A tryptophan on an exposed strand is the landmark of this site. It belongs to a DUF1353 domain-containing protein from a Sphingomonadaceae bacterium, and around it lie greasy side chains, an aspartate and several basic residues. The binder was a 78-residue minibinder. Everything said here about binding rests on computed structures, not on measurements.

The target sequence, or the domain of it used here: MTALLIERGKIRILRPKQRRSDRRLPIRAVIDLIVIEYEHQGVRKRVTIAPGFWFDGISANWYLRFWLYLLGGRSKLEICTALHDLLCQSHIVSKAEADHAFNEIMLALKVWSPIRKVMFDAVSGSATRNNWPQPNLKASNLTAEGWPLFFDQCPIEAITAAG
The starting binder: MSEKERDVRRAERKLRRAIRRAKASGAPLSAEDREHLAAVRKLLRGEEVPLESLLPGELSPEMKKVREAVIEYMYAQA

Co-folded model of the target and the binder:
């Protein structure tokens, strides 16, 4: 396994105002620091997910979400989707690397293999993430100016062994 | 009153309650805890506050509950 969960942190479902008729996705927030390491193409990186990071979790209908969370482990999948959403929204790494890191952290957290494969296939097959970057920070705009530097709080740092 | 205003008011009440509980716990406050409290008071007054002061990574357990309430408050305002 190439990924490690260094700091488990905490994630909470917020009760945000969502009034769409299409069934609101619960907004989740990291409320305590999560630190993950993963390796991609020989480069090991450490990702810090700071308190305040908001994300949707699994983007699927409510019925599929129920079964995915039940069979895959809700706390495990929340951490994995937080990592994937951060990497995708940060615009620092490619989508291919974000999808790779997602698969690797699911392996490290021992997400049941059929669920992991479903989740990985869903993100890797999506054409909607081709146009990197994808800045939708609506949920992160908390002041008149928003959170313009929030991703500075979530470093994605290469960690190489000192030679 | 709008639904947004109702949500903000509710989140503000939760935040103020979290602050009271943290003070009532009697736990000693670190320098980071005190900085966080000062930042939160500025936020509640509508003043500009550095993001890193509102969401510090290292806090005592009671102050982490305050940080959680800050996150909810900031989200309600978004």
């Amino acid at each position: 396994m190439t990924a490690l969960l260094i700091e488990r942190g905490k994630i909470r479902i917020l009760r945000p105002k969502q009034r769409r008729s299409d069934r609101r996705l619960p907004i989740r927030a990291v409320i305590d620091l999560i630190v993950i390491e993963y390796e991609h193409q020989g480069v090991r990186k450490r990702v810090t997910i700071a308190p305040g990071f908001w994300f949707d979790g699994i983007s699927a209908n409510w019925y599929l979400r129920f079964w995915l969370y039940l069979l895959g482990g809700r706390s495990k999948l929340e951490i994995c989707t937080a990592l994937h959403d951060l990497l995708c929204q940060s615009h620092i790494v490619s989508k291919a690397e974000a999808d790779h890191a997602f698969n690797e952290i699911m392996l490290a957290l021992k997400v049941w293999s059929p669920i992991r494969k479903v989740m990985f296939d869903a993100v890797s097959g999506s054409a909607t993430r081709n146009n990197w970057p994808q800045p939708n920070l609506k949920a992160s705009n908390l002041t008149a100016e928003g959170w313009p530097l929030f991703f500075d709080q979530c470093p994605i740092e290469a960690i190489t062994a000192a030679g | 009153m709008s639904e947004k205003e109702r949500d903000v008011r509710r989140a503000e009440r939760k935040l103020r309650r979290a602050i009271r509980r943290a003070k009532a716990s009697g736990a000693p406050l670190s320098a980071e805890d005190r900085e966080h409290l000062a930042a939160v008071r500025k936020l509640l007054r509508g003043e500009e506050v550095p993001l890193e002061s509102l969401l510090p990574g290292e806090l005592s357990p009671e102050m982490k509950k305050v940080r959680e309430a800050v996150i909810e408050y900031m989200y309600a305002q978004a």

The landmark is the target's Trp54. In the starting model, the binder's third helix lay beside it. Binder Tyr75 packed against target Leu14, Pro16, Ile27 and Trp54, and Ile71 sat on Ile31, Pro51 and Gly52. Lys64 and Arg67 both formed salt bridges with target Asp32, while Glu68 paired with target Arg12. Elsewhere, Leu51 in a binder loop met target Phe150, and Glu3 on the first helix paired with target Arg19.

The first mutant carried Ser53Lys and Tyr75Phe, and its binding to the target was predicted to be higher than that of the starting design. Residue 53, in a loop, had no steady contact before or after. On the third helix, Phe75 kept Leu14, Ile27 and Trp54 but gave up Pro16, and Glu3 lost its packing on Arg19. Losing the polar hydroxyl may suit these greasy neighbors, though the two changes were not separated. Both were carried forward in the new current lead.

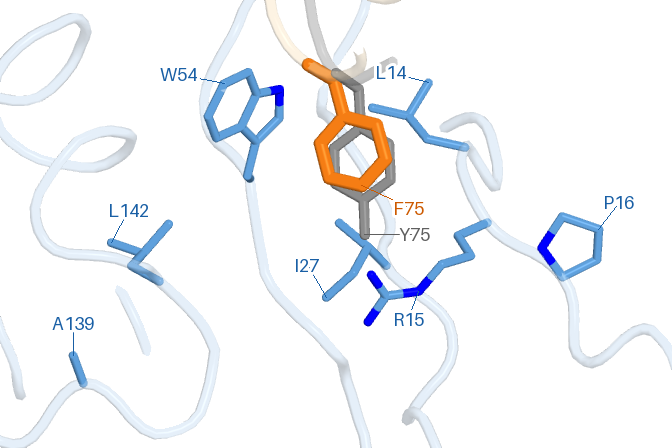
Close-up of Tyr75Phe, with the old side chain in gray, the new one in orange and target residues, including Leu14, Ile27 and Trp54, in blue. The close-ups each come from a single predicted structure, whose polar contacts are dashed; some don't hold up in repeat predictions, and the text doesn't count them.

With Leu55Arg and Lys64Gln in place, the binder appeared in the model to underperform the current lead by a wide margin. Leu55, in the loop before the third helix, had packed against target Phe150, and Lys64 had paired with target Asp32. Neither new residue was placed reliably. Arginine puts charge where a greasy side chain had been, and glutamine cannot supply lysine's positive charge; either could have done the harm. The lead stayed as it was.

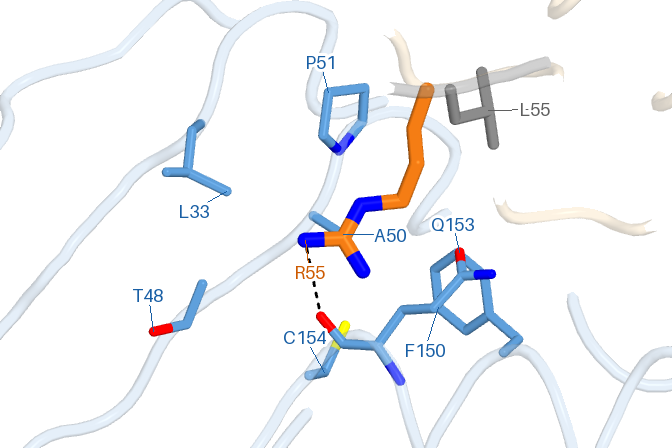
Close-up of Leu55Arg, with target residues including Phe150, Pro51 and Gln153.

Put simply, Arg41Glu was predicted to make this binder stick to the target about as tightly as before. Residue 41 is on the second helix and had no steady contact with the target as either arginine or glutamate, so even a reversal of charge probably matters little there. The change was not kept.

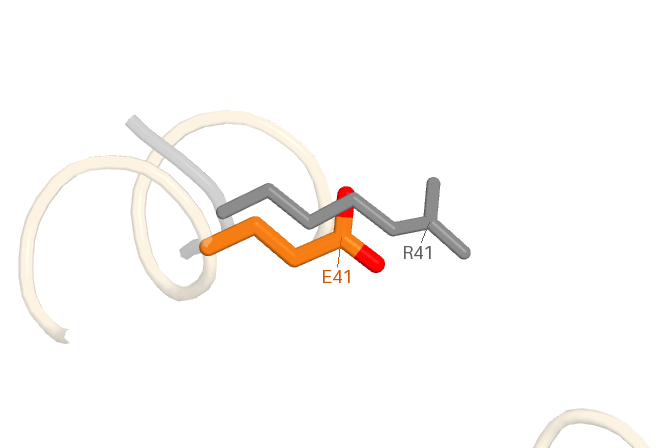
Close-up of Arg41Glu, where no target residue is close enough to be drawn.

For Gly57Tyr, binding to the target was predicted to be far higher. Gly57, in the loop leading into the third helix, had touched nothing steadily. Tyr57 packed against target Leu33, Thr48 and Ala50, and its side chain hydrogen-bonded to the backbone of target Gln153. The binder also shifted its pose, and the backbone of Leu55 gained a hydrogen bond to Gln153. A large aromatic residue with a polar hydroxyl plausibly suits a spot offering both greasy and polar partners. This mutant became the current lead.

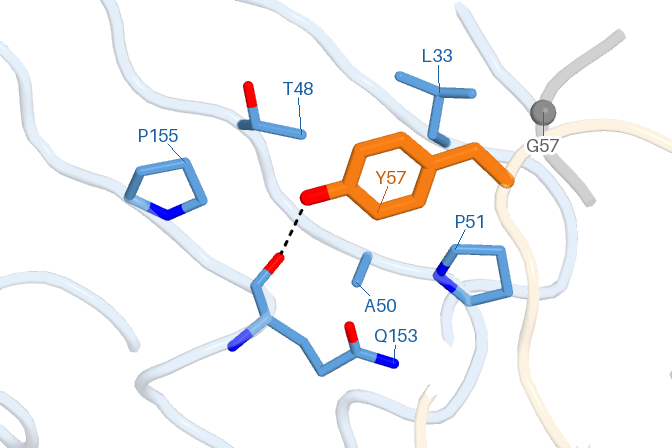
Close-up of Gly57Tyr, with target residues including Leu33, Thr48, Ala50 and Gln153.

With Val49Ile in place, the binder appeared in the model to match the current lead. Val49, in a loop, had only grazed target Ala139, and Ile49 made no steady contact. The pose moved again, but one greasy residue had replaced another where little was at stake, which may be why the prediction hardly changed. Valine stayed.

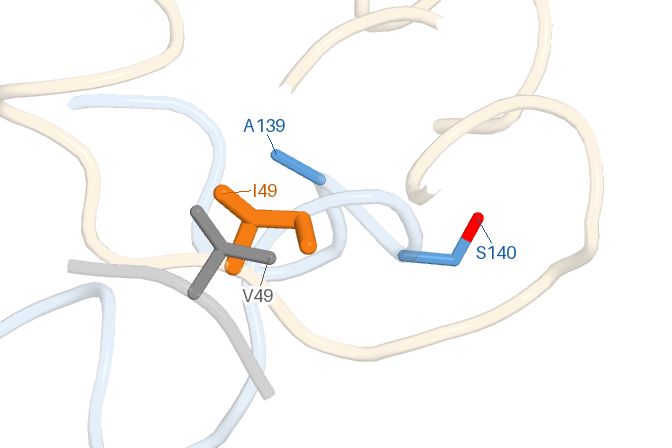
Close-up of Val49Ile, with target residues Ala139 and Ser140.

Put simply, Glu48Asp with Phe75Asp was predicted to make this binder stick to the target far less tightly. Glu48 had made only slight contact with target Ala139, whereas Phe75 packed on Leu14, Ile27 and Trp54. Neither replacement could be modelled with confidence. A charged aspartate is a poor match for those greasy neighbors, so the change at 75 is the likelier cause, although the pair was never split. The lead was unchanged.

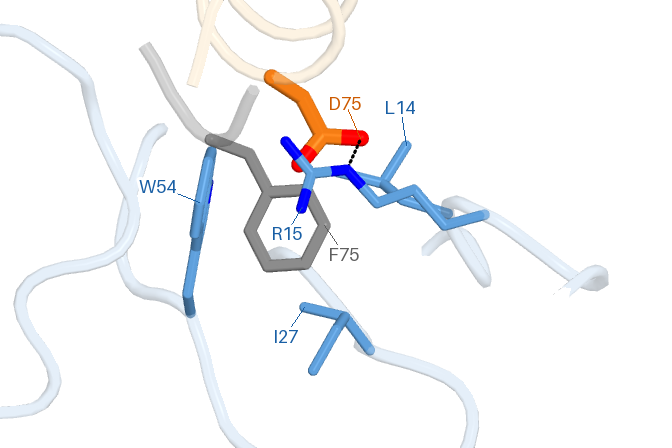
Close-up of Phe75Asp, with target residues Leu14, Arg15, Ile27 and Trp54.

For the triple mutant Asp7Glu, Val49Thr and Glu72Arg, binding to the target was predicted to be higher. Residues 7 and 49 made no steady contact afterward. On the third helix, Glu72 had formed a salt bridge with target Arg12; Arg72 instead packed on Leu14, and its side chain hydrogen-bonded to the backbone of Ile13. Phe75 also reached Arg15, and Glu48 hydrogen-bonded to Ser140. Arginine's long, partly greasy side chain may suit this edge, but the gain belongs to the set. All three changes entered the current lead.

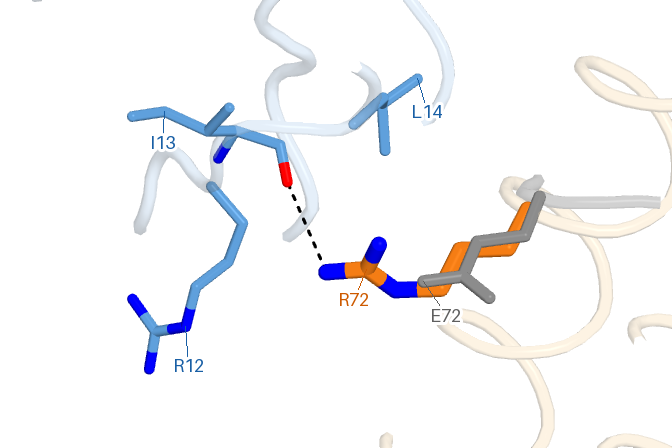
Close-up of Glu72Arg, with target residues Arg12, Ile13 and Leu14.

With Glu68Asp, Ile71Glu and Arg72Ala in place, the binder appeared in the model to underperform the current lead by a wide margin. All three residues are on the third helix. Glu68 had packed on target Ile31, Ile71 on Leu14, Ile31, Pro51 and Gly52, and Arg72 had held the contacts just described. None was modelled reliably afterward. Putting a charge in place of Ile71 among greasy neighbors is a plausible cause, but the trio cannot be untangled. None was kept.

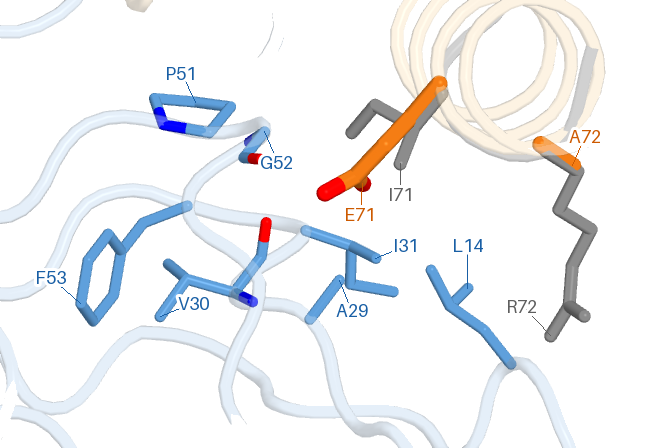
Close-up of Ile71Glu and Arg72Ala, laid onto the earlier design's pose, with target residues including Leu14, Ile31 and Pro51.

Put simply, Met74Val was predicted to make this binder stick to the target about as tightly as before. Near the end of the third helix, Met74 had packed on target Pro135 and Leu137; the shorter Val74 met Trp54 instead. Glu48 lost its bond to Ser140, the Glu52 backbone its bond to Gln153 and Ile71 its packing on Leu14, while Leu51 gained contact with Gln153. One greasy contact may have made up for another. Methionine stayed.

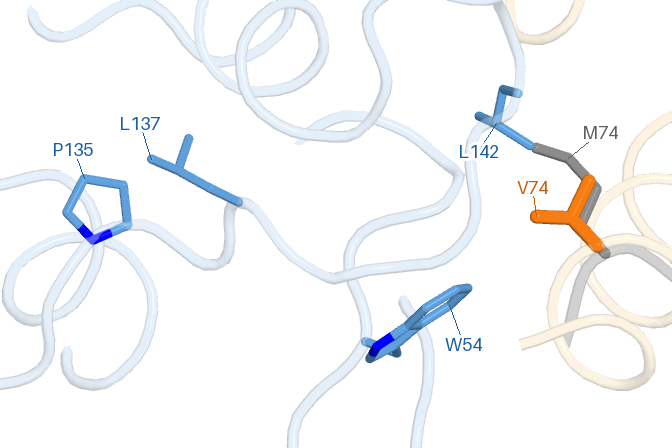
Close-up of Met74Val, with target residues Trp54, Pro135, Leu137 and Leu142.

For Glu48Lys with Leu55Gln, binding to the target was predicted to be far lower. Glu48 had packed on target Lys138 and hydrogen-bonded to Ser140. Leu55 had packed on Pro135 and Phe150, with its backbone bonded to Gln153. No reliable contacts remained at either position. Lysine would set like charge against Lys138, and glutamine is a polar stand-in for a greasy residue; either could be to blame. The lead stood.

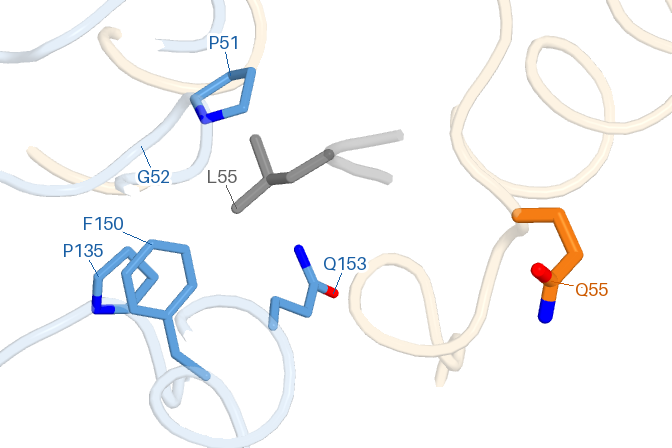
Close-up of Leu55Gln, laid onto the earlier design's pose, with target residues including Pro135, Phe150 and Gln153.

With Glu47Ser in place, the binder appeared in the model to underperform the current lead by a wide margin. Yet Glu47, in a loop, had no steady contact with the target, and the mutant's own pose was unreliable. The contacts do not explain this result. Glutamate was retained.

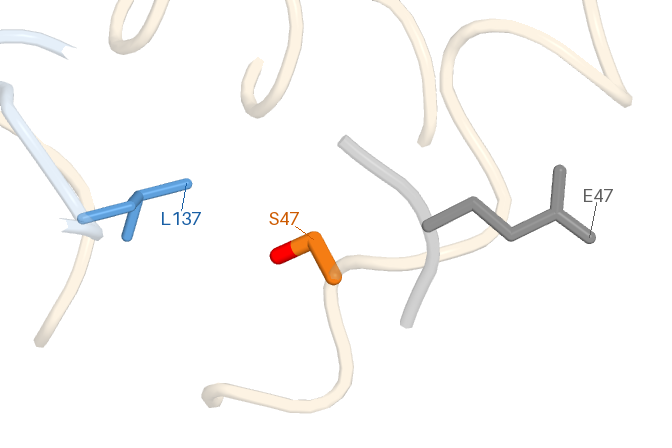
Close-up of Glu47Ser, laid onto the earlier design's pose, with target residue Leu137.

Put simply, Glu48Pro with Glu52Lys was predicted to make this binder stick to the target about as tightly as before. Pro48 lost the contacts with Lys138 and Ser140. Lys52 kept its backbone hydrogen bond to Gln153 and also packed against that residue, while Leu51 lost Leu149 and Ile71 lost Leu14. The added packing at 52 may have helped offset the losses. Neither change was adopted.

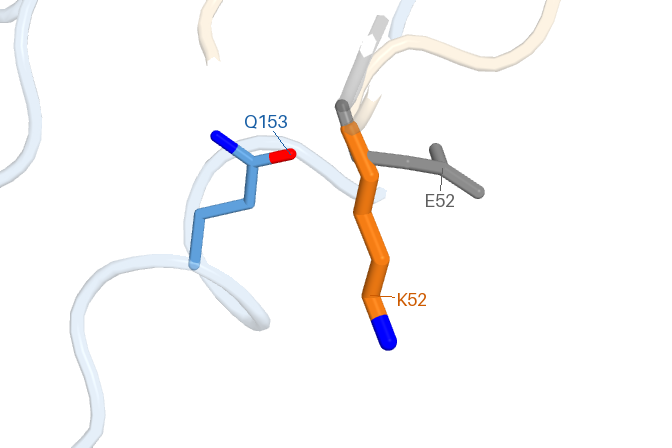
Close-up of Glu52Lys, with target residue Gln153.

For Glu52Val, binding to the target was predicted to be steady. The backbone at this loop position again bonded to target Gln153, and the valine side chain packed on it. Leu51 lost Leu149 and Ile71 lost Leu14, as in the previous mutant. The charge on the original side chain probably counts for little here. Glutamate remained in the lead.

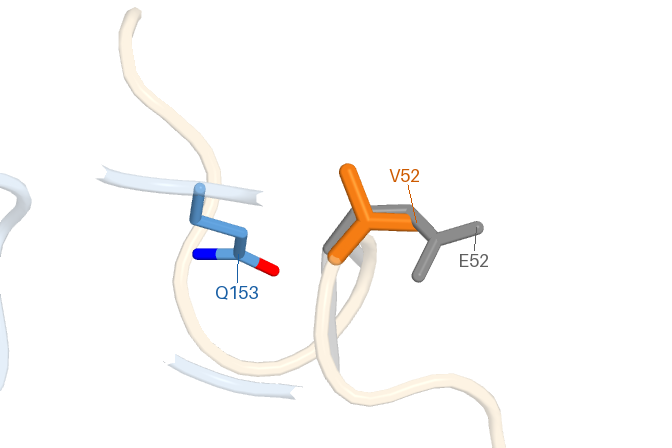
Close-up of Glu52Val, with target residue Gln153.

With Leu51Ile and Arg72Glu in place, the binder appeared in the model to match the current lead. Leu51 had packed on target Asn141, Leu149 and Phe150; Ile51 packed on Pro135. Glu72 only brushed Arg12 and Leu14, without arginine's bond to the Ile13 backbone, and Ile71 lost Leu14, but Glu68 regained contact with Arg12. Isoleucine is still greasy, which may have softened the change. Neither was carried forward.

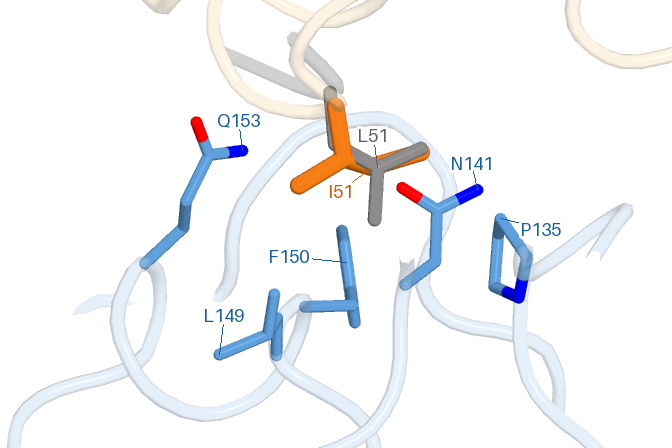
Close-up of Leu51Ile, with target residues including Pro135, Asn141, Leu149 and Phe150.

Put simply, Gly46Asp with Arg67Ile was predicted to make this binder stick to the target far less tightly. Gly46, in a loop, had only skimmed target Lys138. Arg67, on the third helix, had paired with Asp32, packed on Pro51 and hydrogen-bonded to the Ile31 backbone through its side chain. No reliable pose replaced these contacts. Isoleucine cannot form a salt bridge with an aspartate, so losing Arg67 is the likelier cause, though not a proven one. The lead kept both original residues.

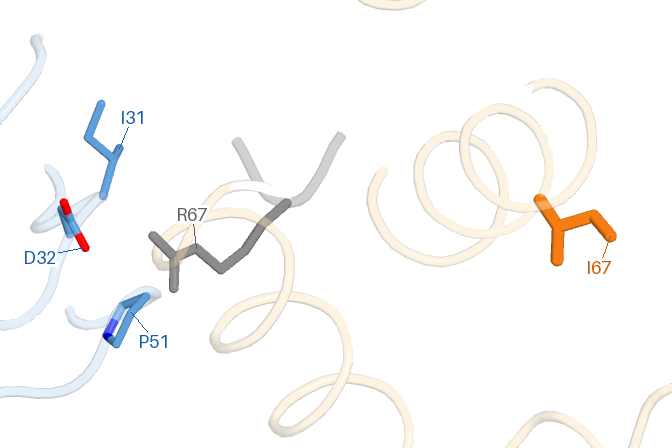
Close-up of Arg67Ile, laid onto the earlier design's pose, with target residues Ile31, Asp32 and Pro51.

For Glu52Gln, binding to the target was predicted to be steady. Gln52 packed on target Gln153 but lost the backbone hydrogen bond to it. Glu48 also lost its bond to Ser140, Leu55 its packing on Pro135, and Ile71 its packing on Leu14. The prediction barely moved despite these losses, and the contacts do not show why. Glutamate stayed.

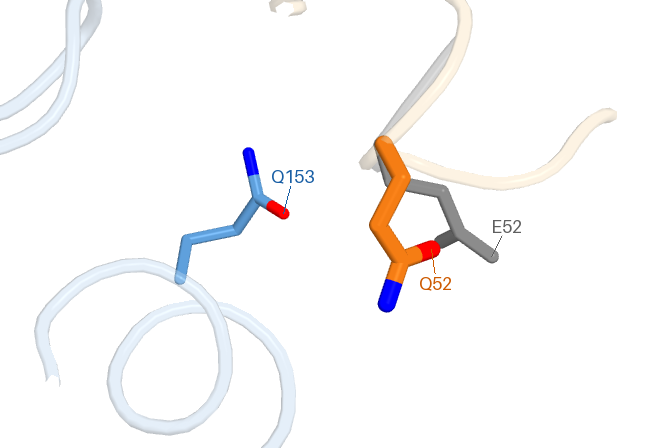
Close-up of Glu52Gln, with target residue Gln153.

The best design overall was therefore the mutant that added Asp7Glu, Val49Thr and Glu72Arg to Ser53Lys, Tyr75Phe and Gly57Tyr. Its binding was predicted to be far stronger than the starting design's.

The final binder: MSEKEREVRRAERKLRRAIRRAKASGAPLSAEDREHLAAVRKLLRGEETPLEKLLPYELSPEMKKVREAVIRYMFAQA

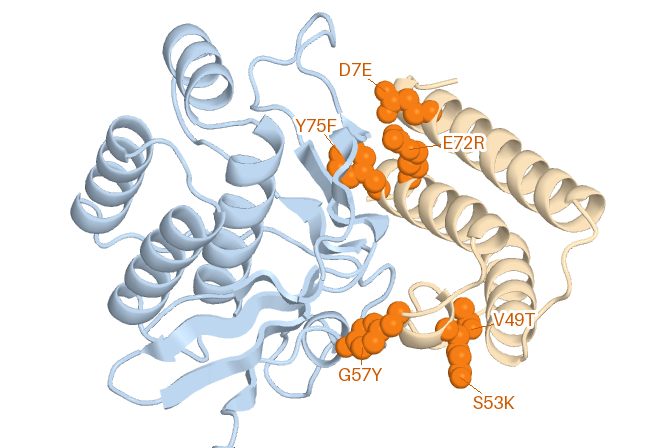
The whole final complex, with the target in pale blue, the binder in pale orange and the side chains that differ from the start as orange spheres.

The predictions favor a binder that covers the greasy surface around Trp54 and also meets the polar groups at its edges. The clearest lesson is at 57, where tyrosine alone brought a large predicted gain, packing near Leu33, Thr48 and Ala50 and bonding to the Gln153 backbone. Position 75 favors an aromatic residue against Leu14, Ile27 and Trp54, and aspartate there is best avoided. Position 55 seems to favor leucine: arginine and glutamine each appeared in a pair that fared far worse. Ile71 is probably worth keeping greasy, and Lys64 and Arg67 worth keeping positive opposite Asp32, though each was changed only alongside other residues.

Other positions look more forgiving. Position 52 accepted valine and glutamine alone, and lysine beside Glu48Pro; 74 accepted valine. Isoleucine at 51 and glutamate at 72 were tolerated together, so arginine at 72 may help without being essential. At 48, proline was tolerated beside Glu52Lys, while lysine and aspartate appeared only in pairs predicted to do far worse. Glu47 deserves caution: its replacement by serine was predicted to be costly, for reasons the contacts do not reveal.